The target was an RNA polymerase sigma factor of the Sigma-70 family, from Faecalimonas umbilicata.

Target sequence: MEARKASEALIKTVLKDYEGALRYCDNRYASYQKSYLCEKESLQSFAFPKIHYDSQGMGSRTKKDLGDLYLAFQKQQKEFKEELIVAMQKVAEQREMIHRIWLCFQGLPKEEYDILHALYVENMPYKAVEKSSKVSHRTFEKNRSSAIKRIQDVCNSELPTSRLFCYAEEEERQREERETQPYEQMNLSEFLDGEEDTIKK

Starting minibinder: MDDDDDDLIDRILSRMRRALKSAVSQLRREGGGSSDAEELLESLRRSVEEFFDDPDDYFERVFDYMFGRGSRFGRLEEEEEEE

Structure prediction before any mutation:
């Protein structure tokens, strides 16, 4: 279990600037790609000049001894390749975690979503958000803390990111339907039906 | 931000460069310009070229994972249906 787990600090950082967190990872990847290509060109330009040296004839090693030097480098080369892959995977994993945190946030129920959105996405003062919530300090802090804990538990879980995307879409739909459905059902149509009863009298 | 993460690939590449220079220097010094040493230096050169012309699925998969489909995919190209 050495998978990188999101801390509460990371979650808050992502909520405060999600696009910036993604952009940071993308810029790191672009920088890595540039460094890799630059090194490829640099090594091709200077690594293997063919020169008659003054030292010619001084190295009468066996072919086996020279082959051992070559094989030692090939072992190192394989190790460097593995290190490069791991380094790039770390950036990719960080970017995916940032995305997972955001999806988990979007998948929160409306009460928790509104609290975190006001506090971190909109960066509103804690006491102002608490006051507008119209609940006790104890209840507000419990809701805030529970929301952060829920994000942490889910983004660090084994659920695939595609499942988190589905949950976020489902919850966004439910939040919108809950807000609009009573108004749609109580629109002019229902009002006119009541008005009609009065008129028939 | 982690400064070590910012420099990680540069440090790996720098160590590769140093290791390559050391290997080339050793082969020339120990081989003394012999045909055996020159054959091994040519093999080393090819090995380095193959390293950078990497057919490794891991490398390509990390690149695809990192960018998904959005970075290589323009809106006009998507509308052309010429994938």
């Amino acid at each position: 279990m050495e998978a990188r787990k999101a801390s509460e600090a990371l979650i808050k950082t992502v909520l405060k600037d999600y696009e910036g967190a993604l952009r940071y990872c993308d810029n790191r990847y672009a920088s890595y790609q540039k460094s890799y290509l630059c090194e490829k060109e640099s090594l091709q330009s200077f690594a293997f000049p063919k020169i008659h040296y003054d030292s010619q004839g001084m190295g009468s090693r066996t072919k086996k001894d020279l082959g051992d030097l070559y094989l030692a480098f090939q072992k190192q080369q394989k190790e460097f390749k593995e290190e490069l892959i791991v380094a790039m995977q770390k950036v990719a994993e960080q970017r995916e975690m940032i995305h997972r945190i955001w999806l988990c946030f979007q998948g929160l129920p409306k009460e928790e979503y509104d609290i975190l959105h006001a506090l971190y996405v909109e960066n509103m003062p804690y006491k102002a958000v608490e006051k507008s919530s119209k609940v006790s300090h104890r209840t507000f802090e419990k809701n805030r803390s529970s929301a952060i804990k829920r994000i942490q538990d889910v983004c660090n879980s084994e659920l695939p990111t595609s499942r988190l995307f589905c949950y976020a879409e489902e919850e966004e739909r439910q939040r919108e339907e809950r807000e609009t459905q009573p108004y749609e059902q109580m629109n002019l149509s229902e009002f006119l039906d009541g008005e009609e009863d009065t008129i028939k009298k | 931000m982690d400064d070590d993460d910012d420099d990680l690939i540069d440090r790996i590449l720098s160590r590769m460069r140093r290791a390559l220079k050391s290997a080339v220097s050793q082969l020339r010094r120990e081989g003394g310009g012999s045909s055996d040493a020159e054959e091994l230096l040519e093999s080393l050169r090819r090995s380095v070229e193959e390293f950078f012309d990497d057919p490794d699925d891991y490398f390509e998969r990390v690149f695809d994972y990192m960018f998904g489909r959005g970075s290589r995919f323009g809106r006009l190209e998507e509308e052309e249906e010429e994938e």

Every structure here was computed, and every verdict on binding is a prediction from a modeled interface rather than a measurement.

## Variant 1: R15I and R29S

With R15I and R29S, the binder was predicted to bind far more weakly. In its first helix, R15 had lain against target F80 and formed a salt bridge with E83, while R29 only grazed target G59. Isoleucine cannot pair with a charge, making R15I the likelier cause, but the variant had no reliable pose to inspect.

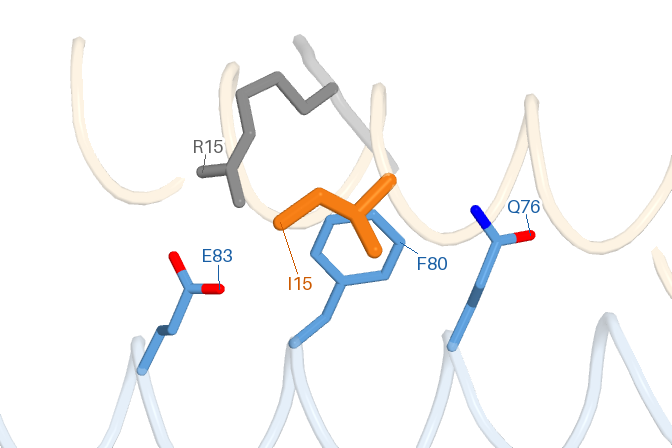
R15I near target Q76, F80 and E83, overlaid on the parent's pose, with the old side chain gray, the new one orange and target residues blue. Each close-up shows one of several predicted models, with close polar atoms joined by dashes; some don't hold up in repeat predictions, and the text doesn't count them.

## Variant 2: R15P, A37Y and F52V

R15P, A37Y and F52V made binding far less likely, by the model, and left no credible pose. Proline could disrupt the first helix. In the second, valine would fill less of F52's site among target Y36, E39, K40 and L43, and tyrosine might crowd target L66, which A37 had only brushed. Any of these could have contributed.

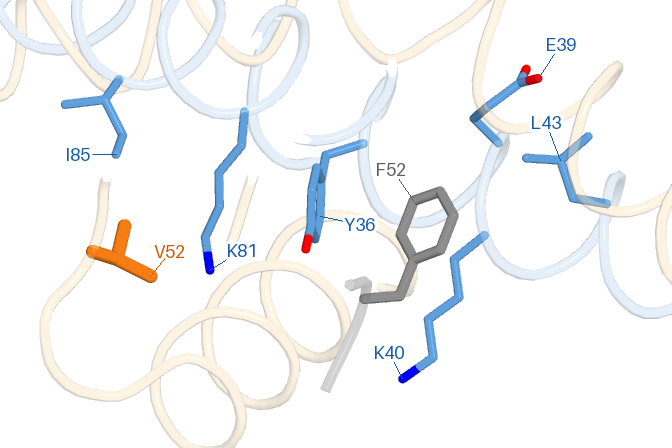
F52V among target Y36, E39, K40 and L43, overlaid on the parent's pose.

## Variant 3: R15G and D53S

The pair R15G and D53S was computed to be strongly unfavorable, with no dependable placement on the target. The edits removed the charges that had paired with target E83 and K40, respectively. Glycine also tends to loosen helices and offers target F80 no side chain.

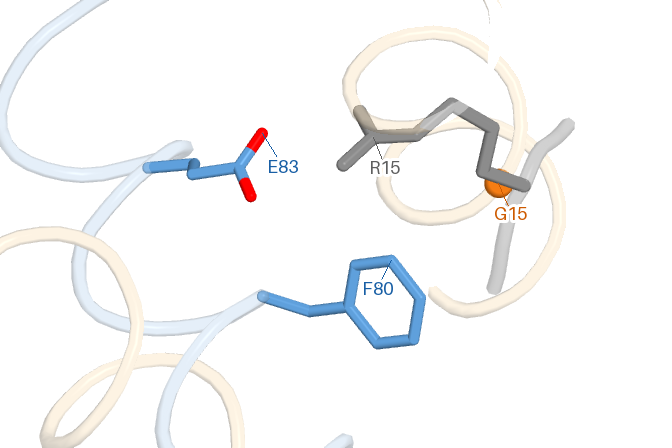
R15G beside target F80 and E83, overlaid on the parent's pose.

## Variant 4: R17I, L41E and S47R

Combining R17I, L41E and S47R gave much weaker predicted binding and an uncertain pose. Binder R17 had formed a salt bridge with target E39 and a hydrogen bond with S42, neither possible for isoleucine. The binder's small S47 had hydrogen-bonded to target Q74 and Q77, where arginine may not fit. L41E put a charge near target F48. Their effects could not be separated.

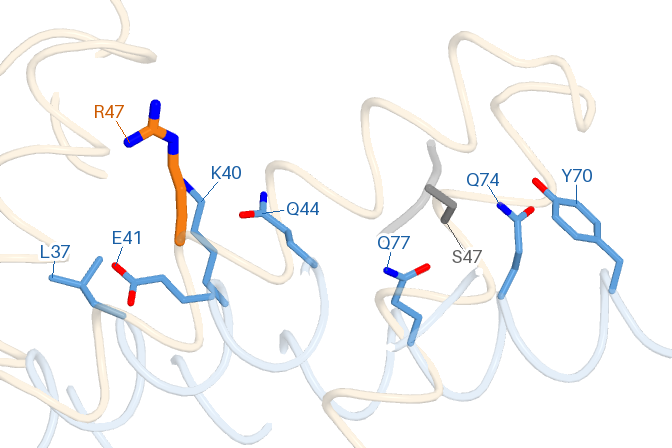
S47R near target Y70, Q74 and Q77, overlaid on the parent's pose.

## Variant 5: R15Y, K21W and F51Q

A binder carrying R15Y, K21W and F51Q was much less likely to bind, by the model, which could not place it reliably. Binder K21 had rested on target F46, and F51 on target Q77, K81 and L84. Glutamine gave up that aromatic surface, and tyrosine could not replace the salt bridge to target E83. Every replacement of R15 had fared badly, though always alongside other edits.

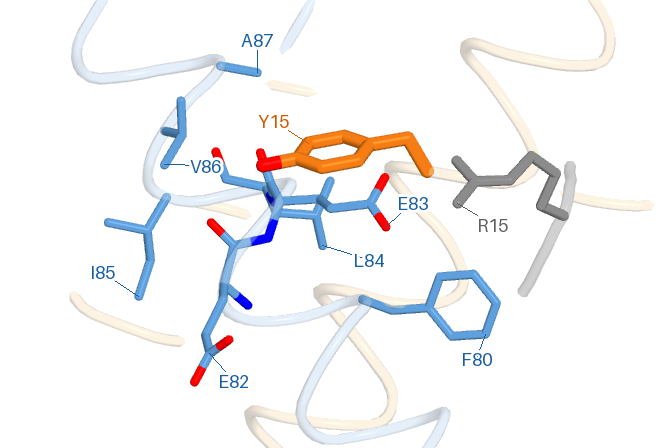
R15Y near target F80, E83 and L84, overlaid on the parent's pose.

## Variant 6: D53E

D53E left predicted binding about the same. The longer acid lost the salt bridge to target K40 and found no lasting partner. That bridge therefore seemed dispensable, which pointed toward R15G in variant 3. The starting design remained the parent sequence.

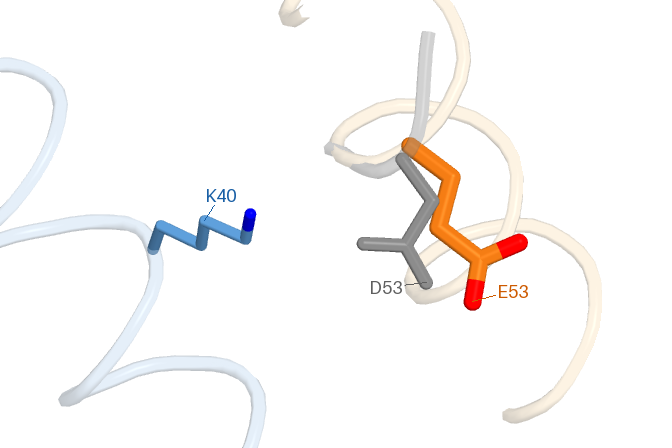
D53E beside target K40.

## Variant 7: A19V

A19V alone was computed to be highly unfavorable, leaving no trustworthy pose. In the binder's first helix, A19 had nestled against target F73 and F80. Branched valine probably needed more room than those rings allowed, and it also suits helices less well.

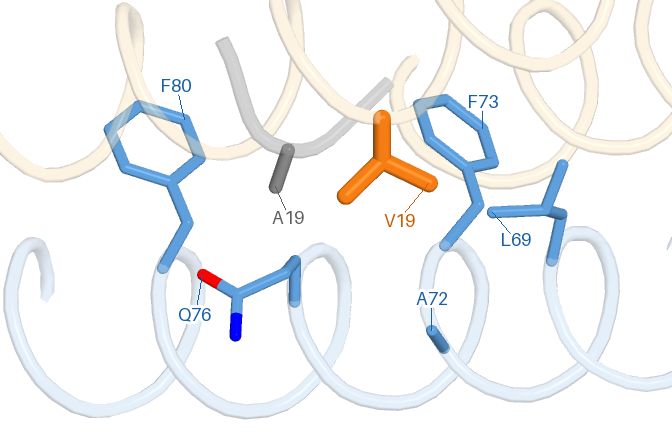
A19V beside target F73 and F80.

## Variant 8: I9V and R75L

With I9V and R75L, the binder was predicted to bind more tightly. V9 kept isoleucine's contacts with target Y32 and L84 and added S35. In the binder's tail, R75 had lacked a stable partner, whereas L75 settled against target H99 and F165. That new nonpolar contact may have helped, though neither edit was tested alone. Both entered the parent sequence.

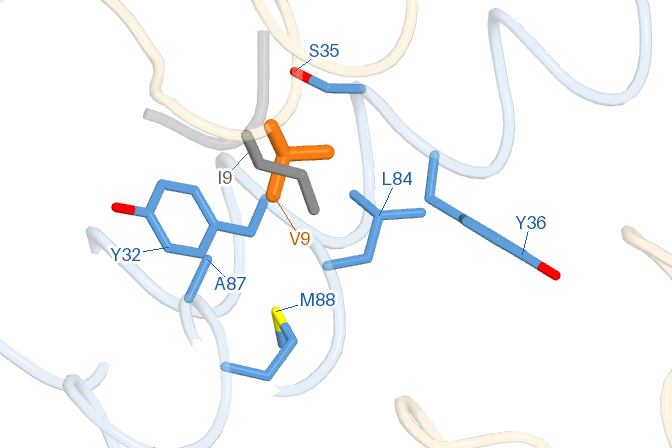
I9V among target Y32, S35 and L84.

## Variant 9: D7T

For D7T, the prediction was essentially unchanged. Neither side chain held a lasting contact with the target, which may explain why the charge could go. The edit was not kept.

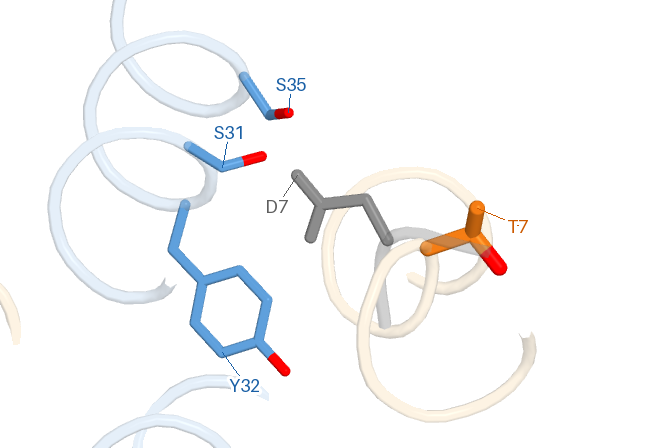
D7T near target S31, Y32 and S35.

## Variant 10: L27A and F52L

Together, L27A and F52L were predicted to bind far more weakly. Binder L27 had leaned on target L66 and L69, but alanine scarcely reached L69. L52 retained the backbone hydrogen bond to target Y36 and contacts with Y36, K40 and L43, but lost E39. Both edits shrank nonpolar side chains, possibly loosening the fit.

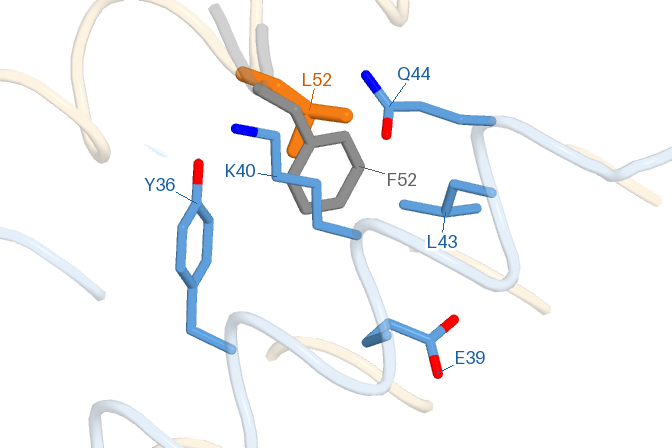
F52L among target Y36, E39, K40 and L43.

## Variant 11: L27A

On its own, L27A was computed to be roughly neutral. Alanine again gave up most of its contact with the target, while binder L40 picked up target L69, perhaps compensating. This implicated F52L in the previous result, alone or in combination, and suggested that the broad ring mattered. The parent sequence kept L27.

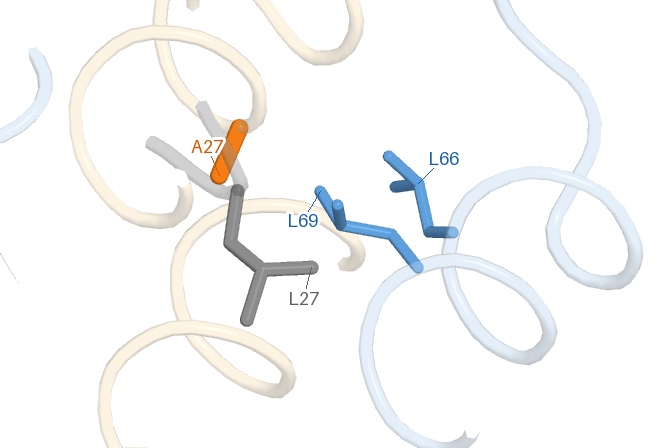
L27A beside target L66 and L69.

## Variant 12: M16Y

M16Y made the binder more likely to bind, by the model. In the first helix, methionine had touched target Q77 and F80. Tyrosine kept both, reached target L43 and F73, and hydrogen-bonded to Q77. Its ring plausibly filled this largely nonpolar site better while its hydroxyl suited the polar rim. Although nearby binder residues lost some contacts, Y16 joined the parent sequence.

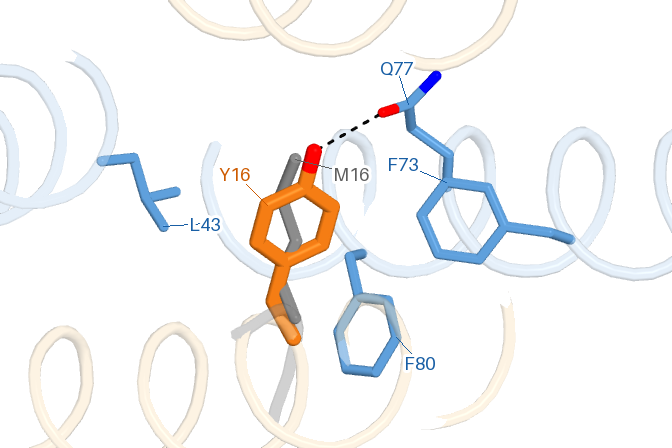
M16Y among target L43, F73, Q77 and F80.

## Variant 13: Q26E, E30R and E79R

Q26E, E30R and E79R made little difference to predicted binding. E26 still lay against target L69, while R30 left L69 and only skimmed target D65 and L66. Binder position 79 had no regular partner either way. These sites seemed tolerant of charge changes, and none of the edits was kept.

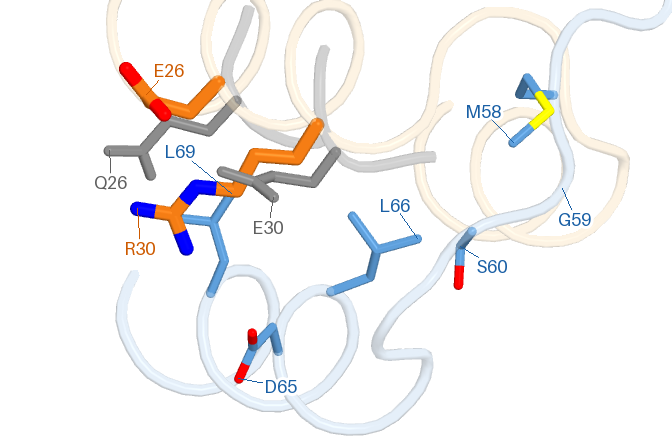
E30R and Q26E near target D65, L66 and L69.

## Variant 14: D4P, Y58A and R72T

Tighter binding was predicted for D4P, Y58A and R72T. Binder position 4 still had no stable partner, A58 still met target I85, and T72 still met target F165, so the edited residues' contacts did not explain the gain. Elsewhere, binder D3 gained a salt bridge to target R28, V9 reached target Y36, and F52 traded target E39 for Q44. The binder may have reseated slightly. All three edits passed into the parent sequence.

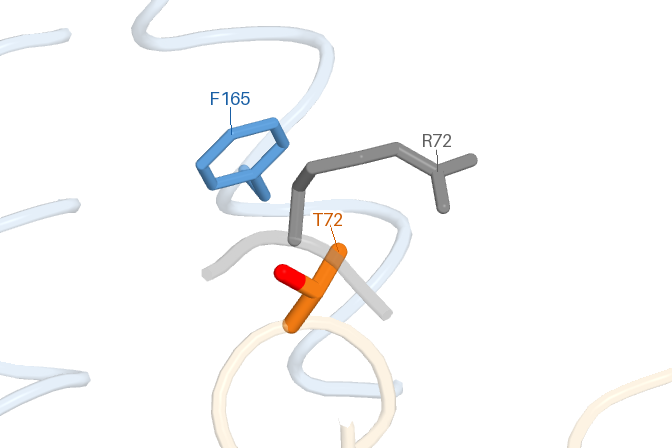
R72T beside target F165, with the old binder overlaid on the new pose.

## Variant 15: V9W

V9W was computed to be very unfavorable, and no convincing pose emerged. Valine had sat among target Y32, Y36 and L84. This site had accommodated both isoleucine and valine, so tryptophan was probably too bulky.

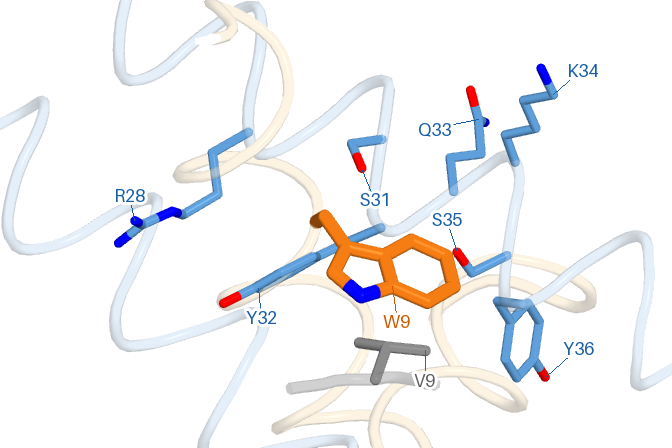
V9W near target Y32, S35 and Y36, overlaid on the parent's pose.

## Variant 16: D7T, R28Y and D56E

D7T, R28Y and D56E left the binder far less likely to bind, by the model, and its pose shifted. Binder R28 had lain against target F48 and P49 and hydrogen-bonded to the P49 backbone. Binder D56 had hydrogen-bonded to target Y36 and paired with K40. Neither replacement held a lasting contact. Since D7T had been neutral earlier, these two were the likelier causes, and the parent sequence stood.

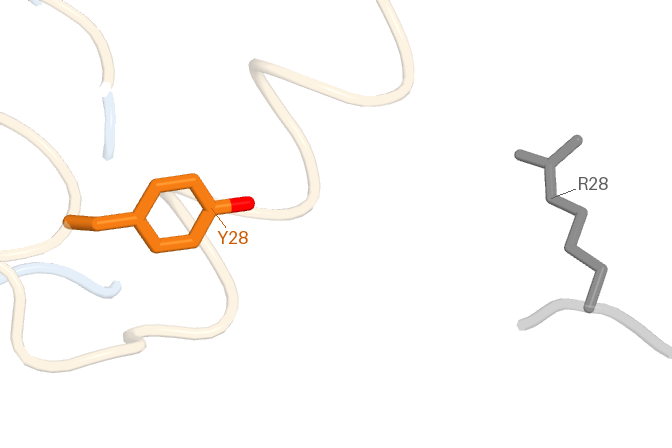
R28Y, with the old binder overlaid on the new pose and no target residue close enough to draw.

## What the predictions favored

The best design was variant 14, carrying D4P, I9V, M16Y, Y58A, R72T and R75L. It was predicted to bind far more tightly than the start, with a confidently modeled interface.

Final sequence: MDDPDDDLVDRILSRYRRALKSAVSQLRREGGGSSDAEELLESLRRSVEEFFDDPDDAFERVFDYMFGRGSTFGLLEEEEEEE

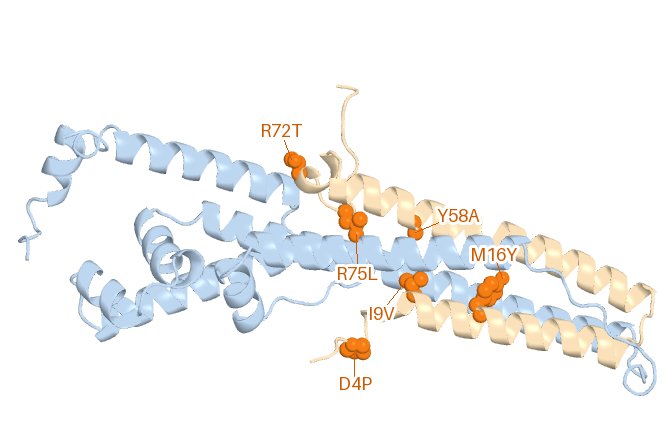
The final complex, with the target pale blue, the binder pale orange and side chains that differ from the start as orange spheres.

The predictions favored side chains sized to the target's aromatic surfaces. In the binder's first helix, that meant tyrosine at 16 against target L43, F73, Q77 and F80, alanine at 19 against F73 and F80, and a modest aliphatic residue at 9. In the second, it meant keeping phenylalanine at 52, by target Y36 and L43. Binder F59, V62 and M66 also covered the patch around target Y29, but went untested.

Evidence from combined edits supported leucine at binder position 75 and keeping binder F51 and the polar contacts: R15 with target E83, R17 with E39, R28 with the P49 backbone, S47 with Q74 and Q77, and D56 with Y36 and K40. Binder positions 7, 26, 27, 30, 53 and 79 tolerated the edits tried. Above all, the predictions argued against extra bulk at 9 or 19 and, less directly, against shrinking F52 or replacing R15.